# Antibody Fv designs against a carrier domain-containing protein

The target is a carrier domain-containing protein from Alphaproteobacteria.

Target sequence: MDRAEVDTRIRTIIEPFNKKGVEITDATTFQNDLEFDSLTVMDFVAEIEDEFDIIISMNQQAEIENYGQLVDAVTKMASD

Starting Fv, with heavy (H:) and light (L:) chains each numbered sequentially: VH: QVQLQESGPGLVAPSQSLSITCTVSGFSITDHQMNWVRQPPGKGLEWLGMIDKNDVTNYNSALKSRLSISKDNSKSQVFLKMNSLHTDDTARYYCARLRQSNFDYWGQGTTLTVSS VL: DIVLTQSPASLSASVGETVTITCRASGNVDIRLAWYQQKQGKSPQLLVYYVKRLKDGVPSRFSGSGSGTQYSLKINSLQPEDFGSYYCQHLSQNTVTFGGGTKLEIK

Here is the predicted structure of the unmutated complex.
Amino acid sequence: MDRAEVDTRIRTIIEPFNKKGVEITDATTFQNDLEFDSLTVMDFVAEIEDEFDIIISMNQQAEIENYGQLVDAVTKMASD
Amino acid sequence: QVQLQESGPGLVAPSQSLSITCTVSGFSITDHQMNWVRQPPGKGLEWLGMIDKNDVTNYNSALKSRLSISKDNSKSQVFLKMNSLHTDDTARYYCARLRQSNFDYWGQGTTLTVSS
Amino acid sequence: DIVLTQSPASLSASVGETVTITCRASGNVDIRLAWYQQKQGKSPQLLVYYVKRLKDGVPSRFSGSGSGTQYSLKINSLQPEDFGSYYCQHLSQNTVTFGGGTKLEIK
Repeated sequence: MDRAEVDTRIRTIIEPFNKKGVEITDATTFQNDLEFDSLTVMDFVAEIEDEFDIIISMNQQAEIENYGQLVDAVTKMASD
Repeated sequence: QVQLQESGPGLVAPSQSLSITCTVSGFSITDHQMNWVRQPPGKGLEWLGMIDKNDVTNYNSALKSRLSISKDNSKSQVFLKMNSLHTDDTARYYCARLRQSNFDYWGQGTTLTVSS
Repeated sequence: DIVLTQSPASLSASVGETVTITCRASGNVDIRLAWYQQKQGKSPQLLVYYVKRLKDGVPSRFSGSGSGTQYSLKINSLQPEDFGSYYCQHLSQNTVTFGGGTKLEIK
């Protein structure tokens, strides 16, 4: 699965979480730009895991701060 | 309403094969990983295996050589097959839906008895 | 594979008591630990997932806790409907493990 397809699917998943209608670019941060609290992050990540049949460990989640990093990580995991 | 319903033969002789069907309604099995779990009488839960949205399977390592899981998306059905049955395979067999690393919906289960 | 060891195997308690059931993991569960209740003759039902999050509709007298290799389900002020069996469960990469179960009986 290529990055463009992963990006498209994640954009669909994030839509109900993007309450403020923030523009989503690779640089968009979850905490500062999207203002996700820890519970929202947990729910969002769970939807990603379910969509792609992956597990994103807490260590891996700690390294993901912005949208581009998430797409890259999921692309790598979904390719395995 | 989400429903999962298992159906199977009830009674089977040793050395024969088991085939159980899980029929699903209220959601699409193309959207969720599906799992099989069994419970011998008076005993605990034992995971048997899974099939994900892309037909990738994984099985309990102790039983892997005897198990096969498949599905038919168009019929909303998940299948469990187990070969070379022993009396120790007597149990209630459940199908369950995976969501958020847990099983949020279970069928009522179907009982298999393996006896001469 | 992670092994889950539940204790006690059985427990007798009265309505109104508070009980704690434990689940010890042989390795890191990475928050992927859940608790199920199974009443006599019924299918298991999810109570708690991600260690401490209650499934919608589960009474607040249930709580999950733990870290590292030690996890617990606590039931405050037991009700008649709480008697039955309890199982912990862990998910790792496409593999699921259950604890051996704890039977909670009325005293």

All structures and outcomes here come from computational prediction, and none has been measured.

## CDR-H3 and the neighbouring light-chain loops

The first trial changes Q to R at position H:100, in CDR-H3, and is predicted to improve binding. The glutamine packs against target A46 and hydrogen-bonds to D50 through its backbone. Arginine keeps both contacts and adds salt bridges to D43 and E47. These acids lie one helical turn apart, so a long, positively charged side chain can reach both, which probably explains the gain. The change is carried forward.

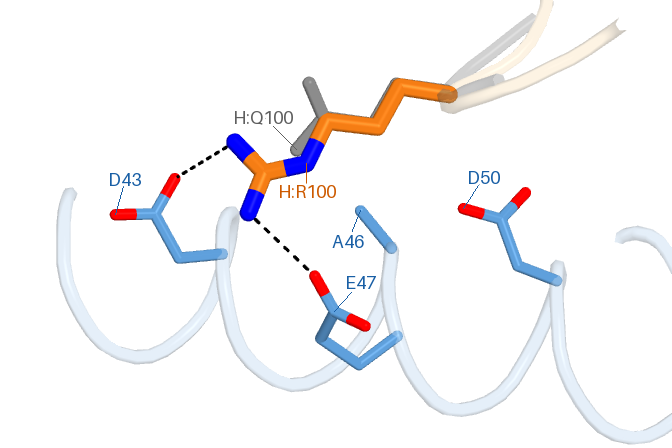
Q to R at H:100 beside target D43, A46, E47 and D50, with the old side chain gray, the new one orange and target residues blue. Dashes in these pictures mark polar contacts in a single prediction; the text follows the consensus of the predictions, so the two can differ.

The second trial combines R to K at position H:99 with D to N at position L:30, in CDR-L1, and is predicted to impair binding severely. In the best design so far, H:R99 forms a salt bridge with target E47, while L:D30 lies against S57 and M58 and hydrogen-bonds to the M58 backbone. Both changes look conservative, yet the variant cannot be placed reliably on the target. Neither can be blamed individually, and both are dropped.

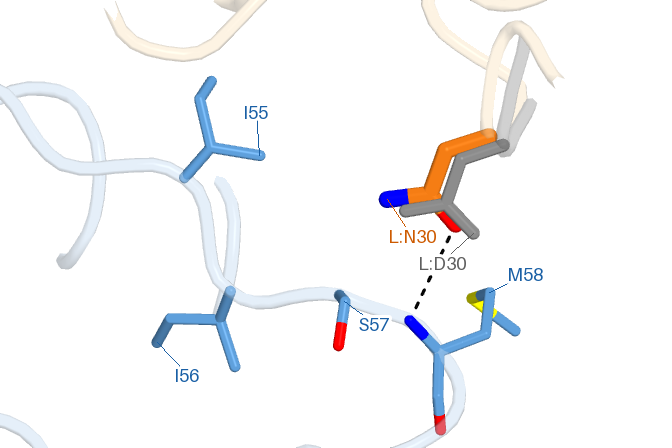
D to N at L:30, with target I55, I56, S57 and M58.

With R to W at position H:99 and Y to L at position L:50, in CDR-L2, the Fv is predicted to bind more weakly. Tryptophan gives up the salt bridge and only grazes target E47 and D50, while leucine keeps the tyrosine's contact with M42 but loses A46. Elsewhere, H:K53 gains a salt bridge to target D53, H:R100 packs against D43 and E47, and L:L91 loses its packing on I55. The new contacts apparently fail to offset the losses, and the pair is discarded.

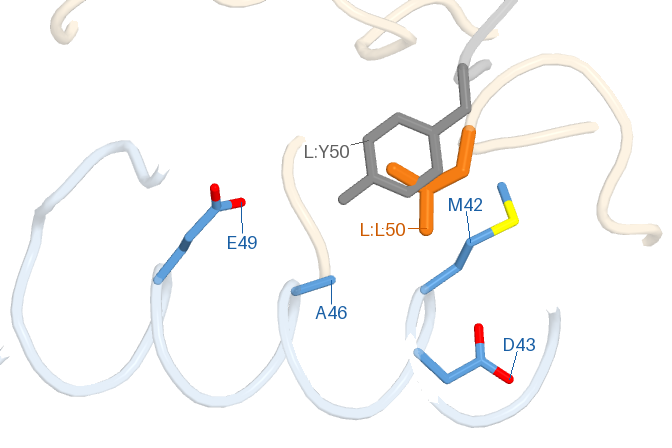
Y to L at L:50, with target M42, D43, A46 and E49.

## Around the target loop from D53 to S57

Changing D to N at position H:52, in CDR-H2, is predicted to improve binding. The aspartate rests against target D53, putting two negative charges close together. Asparagine has nearly the same shape and keeps the contact without the charge, so relief of repulsion is the likely cause. H:N52 joins H:R100 in the best design so far.

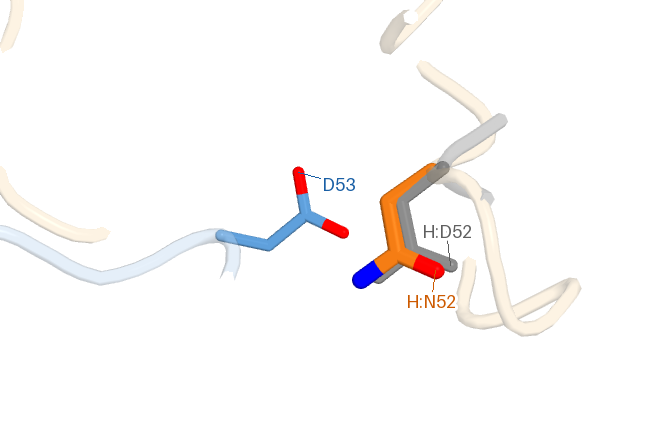
D to N at H:52, with target D53.

The next trial pairs R to Y at position L:32, in CDR-L1, with V to T at position L:96, in CDR-L3, and the result is predicted to bind more tightly. The arginine forms a salt bridge with target E49, packs on I55 and hydrogen-bonds to the I56 backbone. Tyrosine preserves the last two interactions and replaces the salt bridge with a hydrogen bond and packing against E49. Its ring and hydroxyl seem suited to this partly nonpolar, partly polar spot. Neither residue at L:96 touches the target consistently, which makes L:Y32 the likelier contributor, although the two are not tested apart. Both are kept.

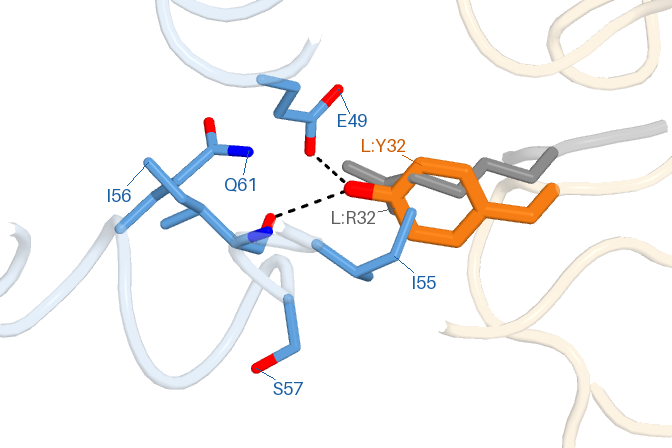
R to Y at L:32, with target E49, I55, I56, S57 and Q61.

## The edges of the interface and CDR-L2

A change of N to Y at position L:94, in CDR-L3, leaves predicted binding about the same. The asparagine has no lasting contact with the target, and tyrosine merely brushes D80 at the end of the target sequence. The larger side chain appears to find little to engage, and it is not adopted.

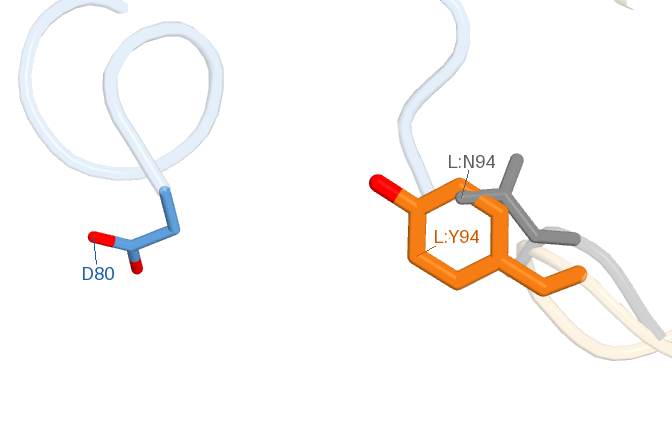
N to Y at L:94, with target D80.

R to L at position L:53, in CDR-L2, is predicted to impair binding. In the best design so far, this arginine lies against target M42 and forms a salt bridge with D43. Leucine cannot pair with the acid and scarcely reaches the methionine. Farther away, H:K53 gains packing on target E51, while L:Q93 loses a hydrogen bond to the backbone of target D53. Both length and charge plausibly matter here, and the arginine stays.

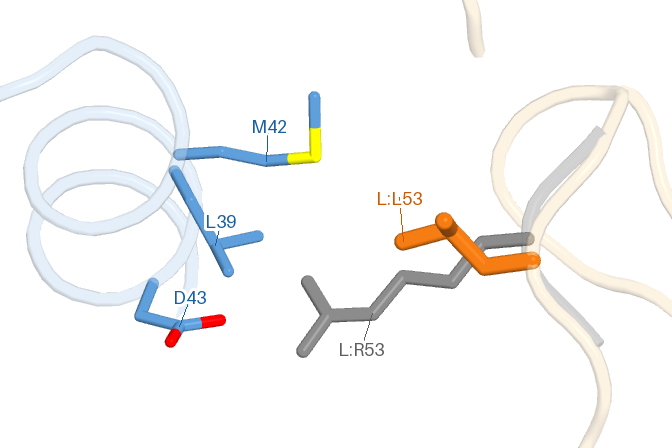
R to L at L:53, with target L39, M42 and D43.

Together, D to S at position H:31, in CDR-H1, and V to N at position H:56, in CDR-H2, make no appreciable difference to predicted binding. Neither position holds a steady contact with the target before or after. Unlike the aspartate at H:52, H:D31 has no close target acid, which may be why losing its charge brings no evident benefit. Neither change is retained.

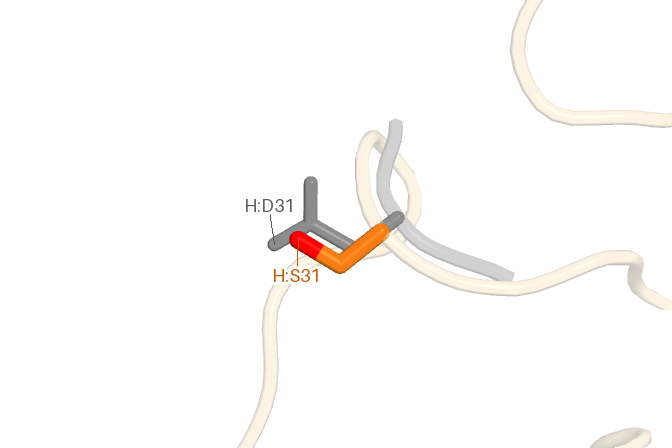
D to S at H:31, with no target residue near enough to be drawn.

Y to L at position L:50, now made alone, is predicted to weaken binding greatly. The tyrosine spans target M42 and A46, which form a nonpolar patch among the acids of the helix, whereas leucine covers only M42. The broad ring therefore seems to matter more than hydrophobicity alone. The penalty exceeds that of the earlier pair containing this change, but the parent designs differ, so this does not show that H:W99 compensates. L:Y50 remains.

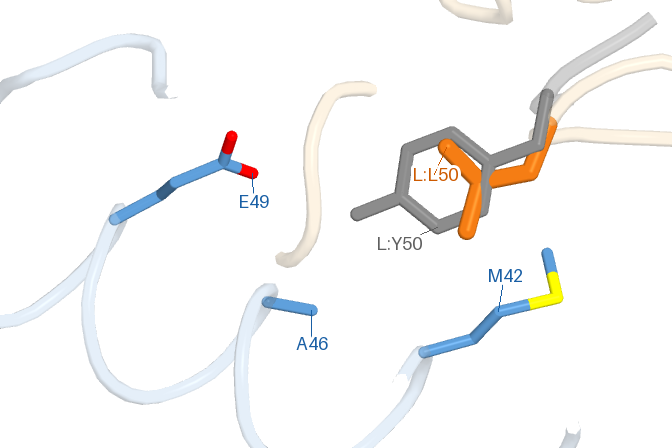
Y to L at L:50, with target M42, A46 and E49.

## The light chain along target I55

A variant with D to W at position L:30 and Y to S at position L:32 is predicted to bind far more weakly. The original residues hold target E49 and the stretch from I55 to M58, with hydrogen bonds to the backbone at I56 and M58. Tryptophan might crowd this stretch, and serine is probably too short to replace the tyrosine. The variant has no trustworthy modelled position on the target, so these explanations remain conjecture. It is set aside.

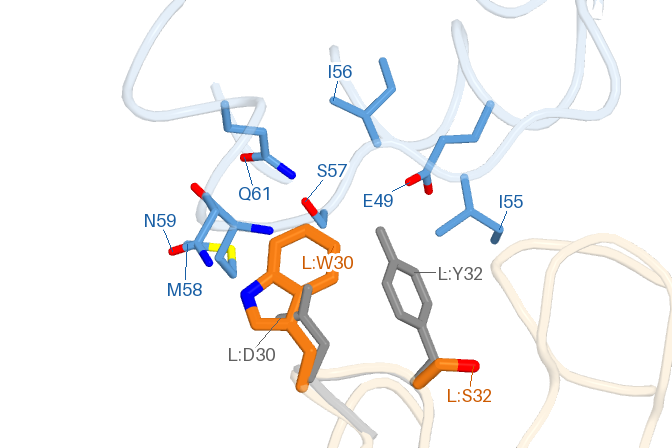
D to W at L:30 and Y to S at L:32, laid onto the earlier design's pose, with target E49, I55, I56, S57, M58, N59 and Q61.

Predicted binding is essentially unchanged by L to T at position L:91, in CDR-L3. By this stage the leucine makes only glancing contact with target I55, and the smaller, more polar threonine does the same. L:D30 loses its packing on S57 without evident cost. The leucine is left in place.

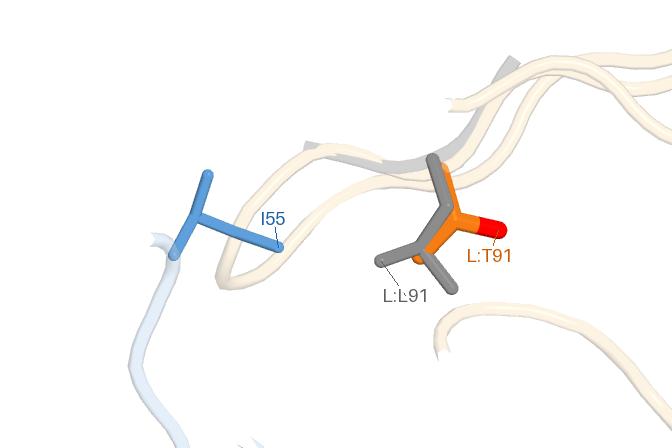
L to T at L:91, with target I55.

At the next residue, S to A at position L:92 also has little effect on predicted binding. Both small side chains just skim target I55, suggesting that the serine hydroxyl contributes little to the interface. The change is not carried forward.

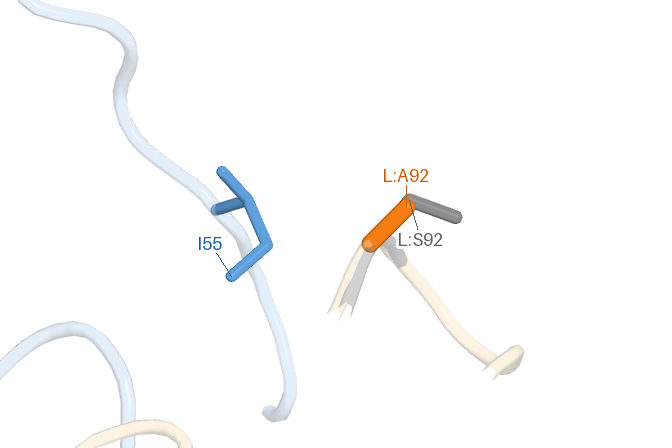
S to A at L:92, with target I55.

Combining K to H at position H:53, in CDR-H2, with Y to W at position L:32 is predicted to impair binding sharply. H:K53 hydrogen-bonds to the backbone of target D50 and E51 at the end of the helix, and both packs on target D53 and bonds to it through its own backbone. Histidine is shorter and mostly uncharged, while tryptophan lacks the hydroxyl of L:Y32. No dependable arrangement of the complex emerges, so this trial cannot apportion the loss. Neither change is kept.

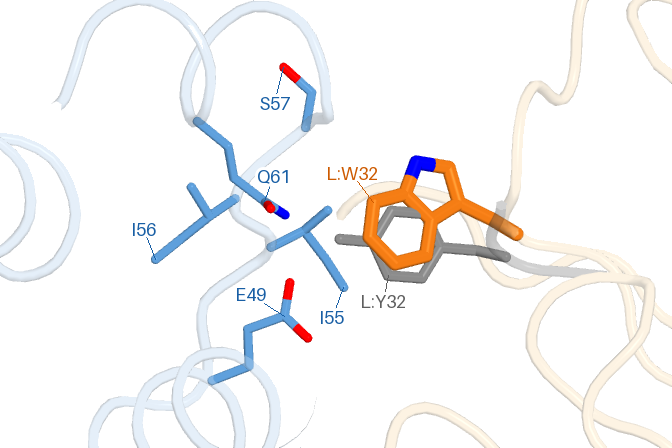
Y to W at L:32, laid onto the earlier design's pose, with target E49, I55, I56, S57 and Q61.

With Y to L at position L:32 alone, the Fv is predicted to bind much more weakly. Leucine still packs on target I55, but the packing against E49 and the hydrogen bonds to E49 and the I56 backbone all disappear. A new salt bridge from H:R99 to target D50 does not make up the difference. Nonpolar contact alone appears insufficient here, and the tyrosine is retained.

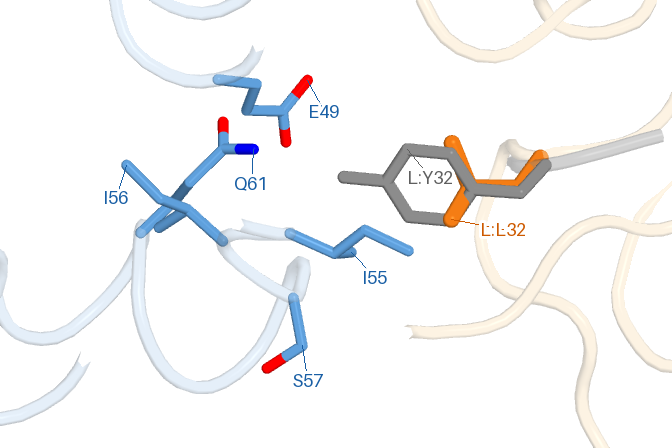
Y to L at L:32, with target E49, I55, I56, S57 and Q61.

Y to W at position L:32, this time by itself, is likewise predicted to impair binding greatly. The larger ring packs on target I55, I56 and S57 but makes neither of the tyrosine's hydrogen bonds. Nearby, L:D30 loses its contact with S57 and its bond to the M58 backbone, while H:R99 again gains a salt bridge to D50. Leucine and tryptophan both lose the bonds that tyrosine and the original arginine make here, pointing to a need for well-placed polar groups. L:Y32 stays.

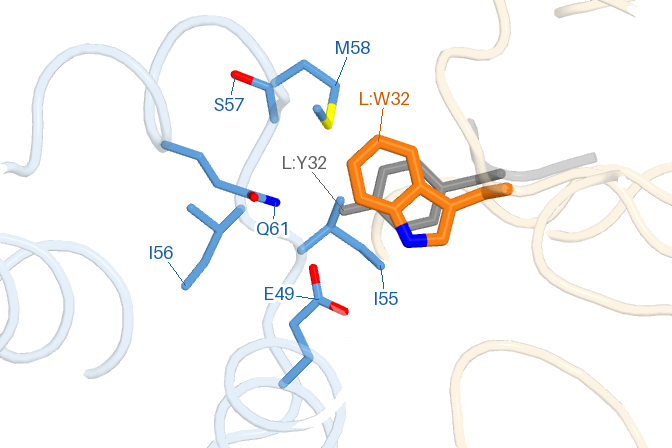
Y to W at L:32, with target E49, I55, I56, S57, M58 and Q61.

## CDR-L2 against the target helix

Y to H at position L:50 together with R to I at position L:53 is predicted to weaken binding markedly. The smaller histidine ring loses target A46 and hardly meets M42. Isoleucine packs on M42, as arginine does, but cannot form the salt bridge to D43. H:R99 again picks up D50. The separate contributions are unknown, although both losses echo the single leucine changes at these positions. The pair is not adopted.

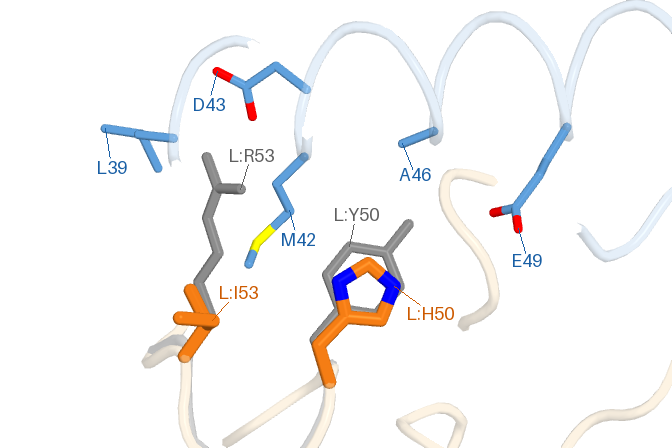
R to I at L:53 and Y to H at L:50, with target L39, M42, D43, A46 and E49.

## The interface as a whole

The best design overall comes from the fifth trial and carries H:R100, H:N52, L:Y32 and L:T96. It is predicted to bind far more tightly than the starting Fv, and its interface is modelled with confidence.

Final sequence: VH: QVQLQESGPGLVAPSQSLSITCTVSGFSITDHQMNWVRQPPGKGLEWLGMINKNDVTNYNSALKSRLSISKDNSKSQVFLKMNSLHTDDTARYYCARLRRSNFDYWGQGTTLTVSS VL: DIVLTQSPASLSASVGETVTITCRASGNVDIYLAWYQQKQGKSPQLLVYYVKRLKDGVPSRFSGSGSGTQYSLKINSLQPEDFGSYYCQHLSQNTTTFGGGTKLEIK

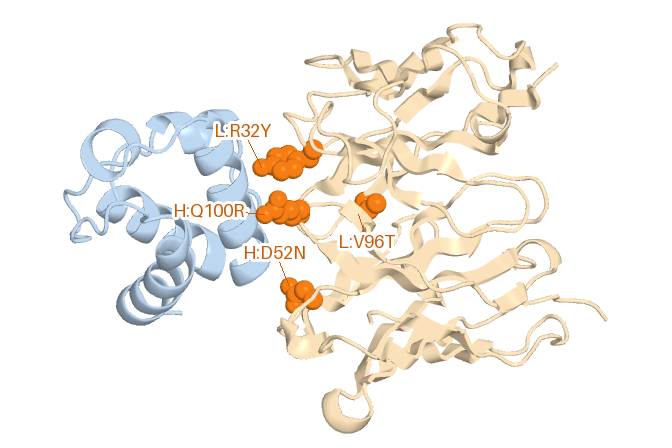
The final complex, with the target pale blue, the binder pale orange and side chains that differ from the start shown as orange spheres.

Along the target's acidic helix, the predictions favor long, positively charged side chains: H:R100 bridging D43 and E47, and L:R53 pairing with D43. H:R99 at E47 and H:K53 at the helix end fit this pattern, although their replacements are tested only alongside other changes. The nonpolar patch of M42 and A46 favors a broad aromatic residue such as L:Y50.

Along the adjoining loop, the predictions favor a neutral residue at H:52 beside target D53, and tyrosine at L:32, which packs on I55 while hydrogen-bonding to E49 and the I56 backbone. L:D30 and L:I31 meet target M58, and L:Q93 meets D53 and I54, though none of these three is tested alone. The changes tried at H:31, H:56, L:91, L:92 and L:94 offer no clear predicted gain.

The predictions argue against placing an acid beside target D53, shrinking the ring at L:50, and trading salt bridges to the helix or the hydrogen bonds at L:32 for nonpolar contact alone.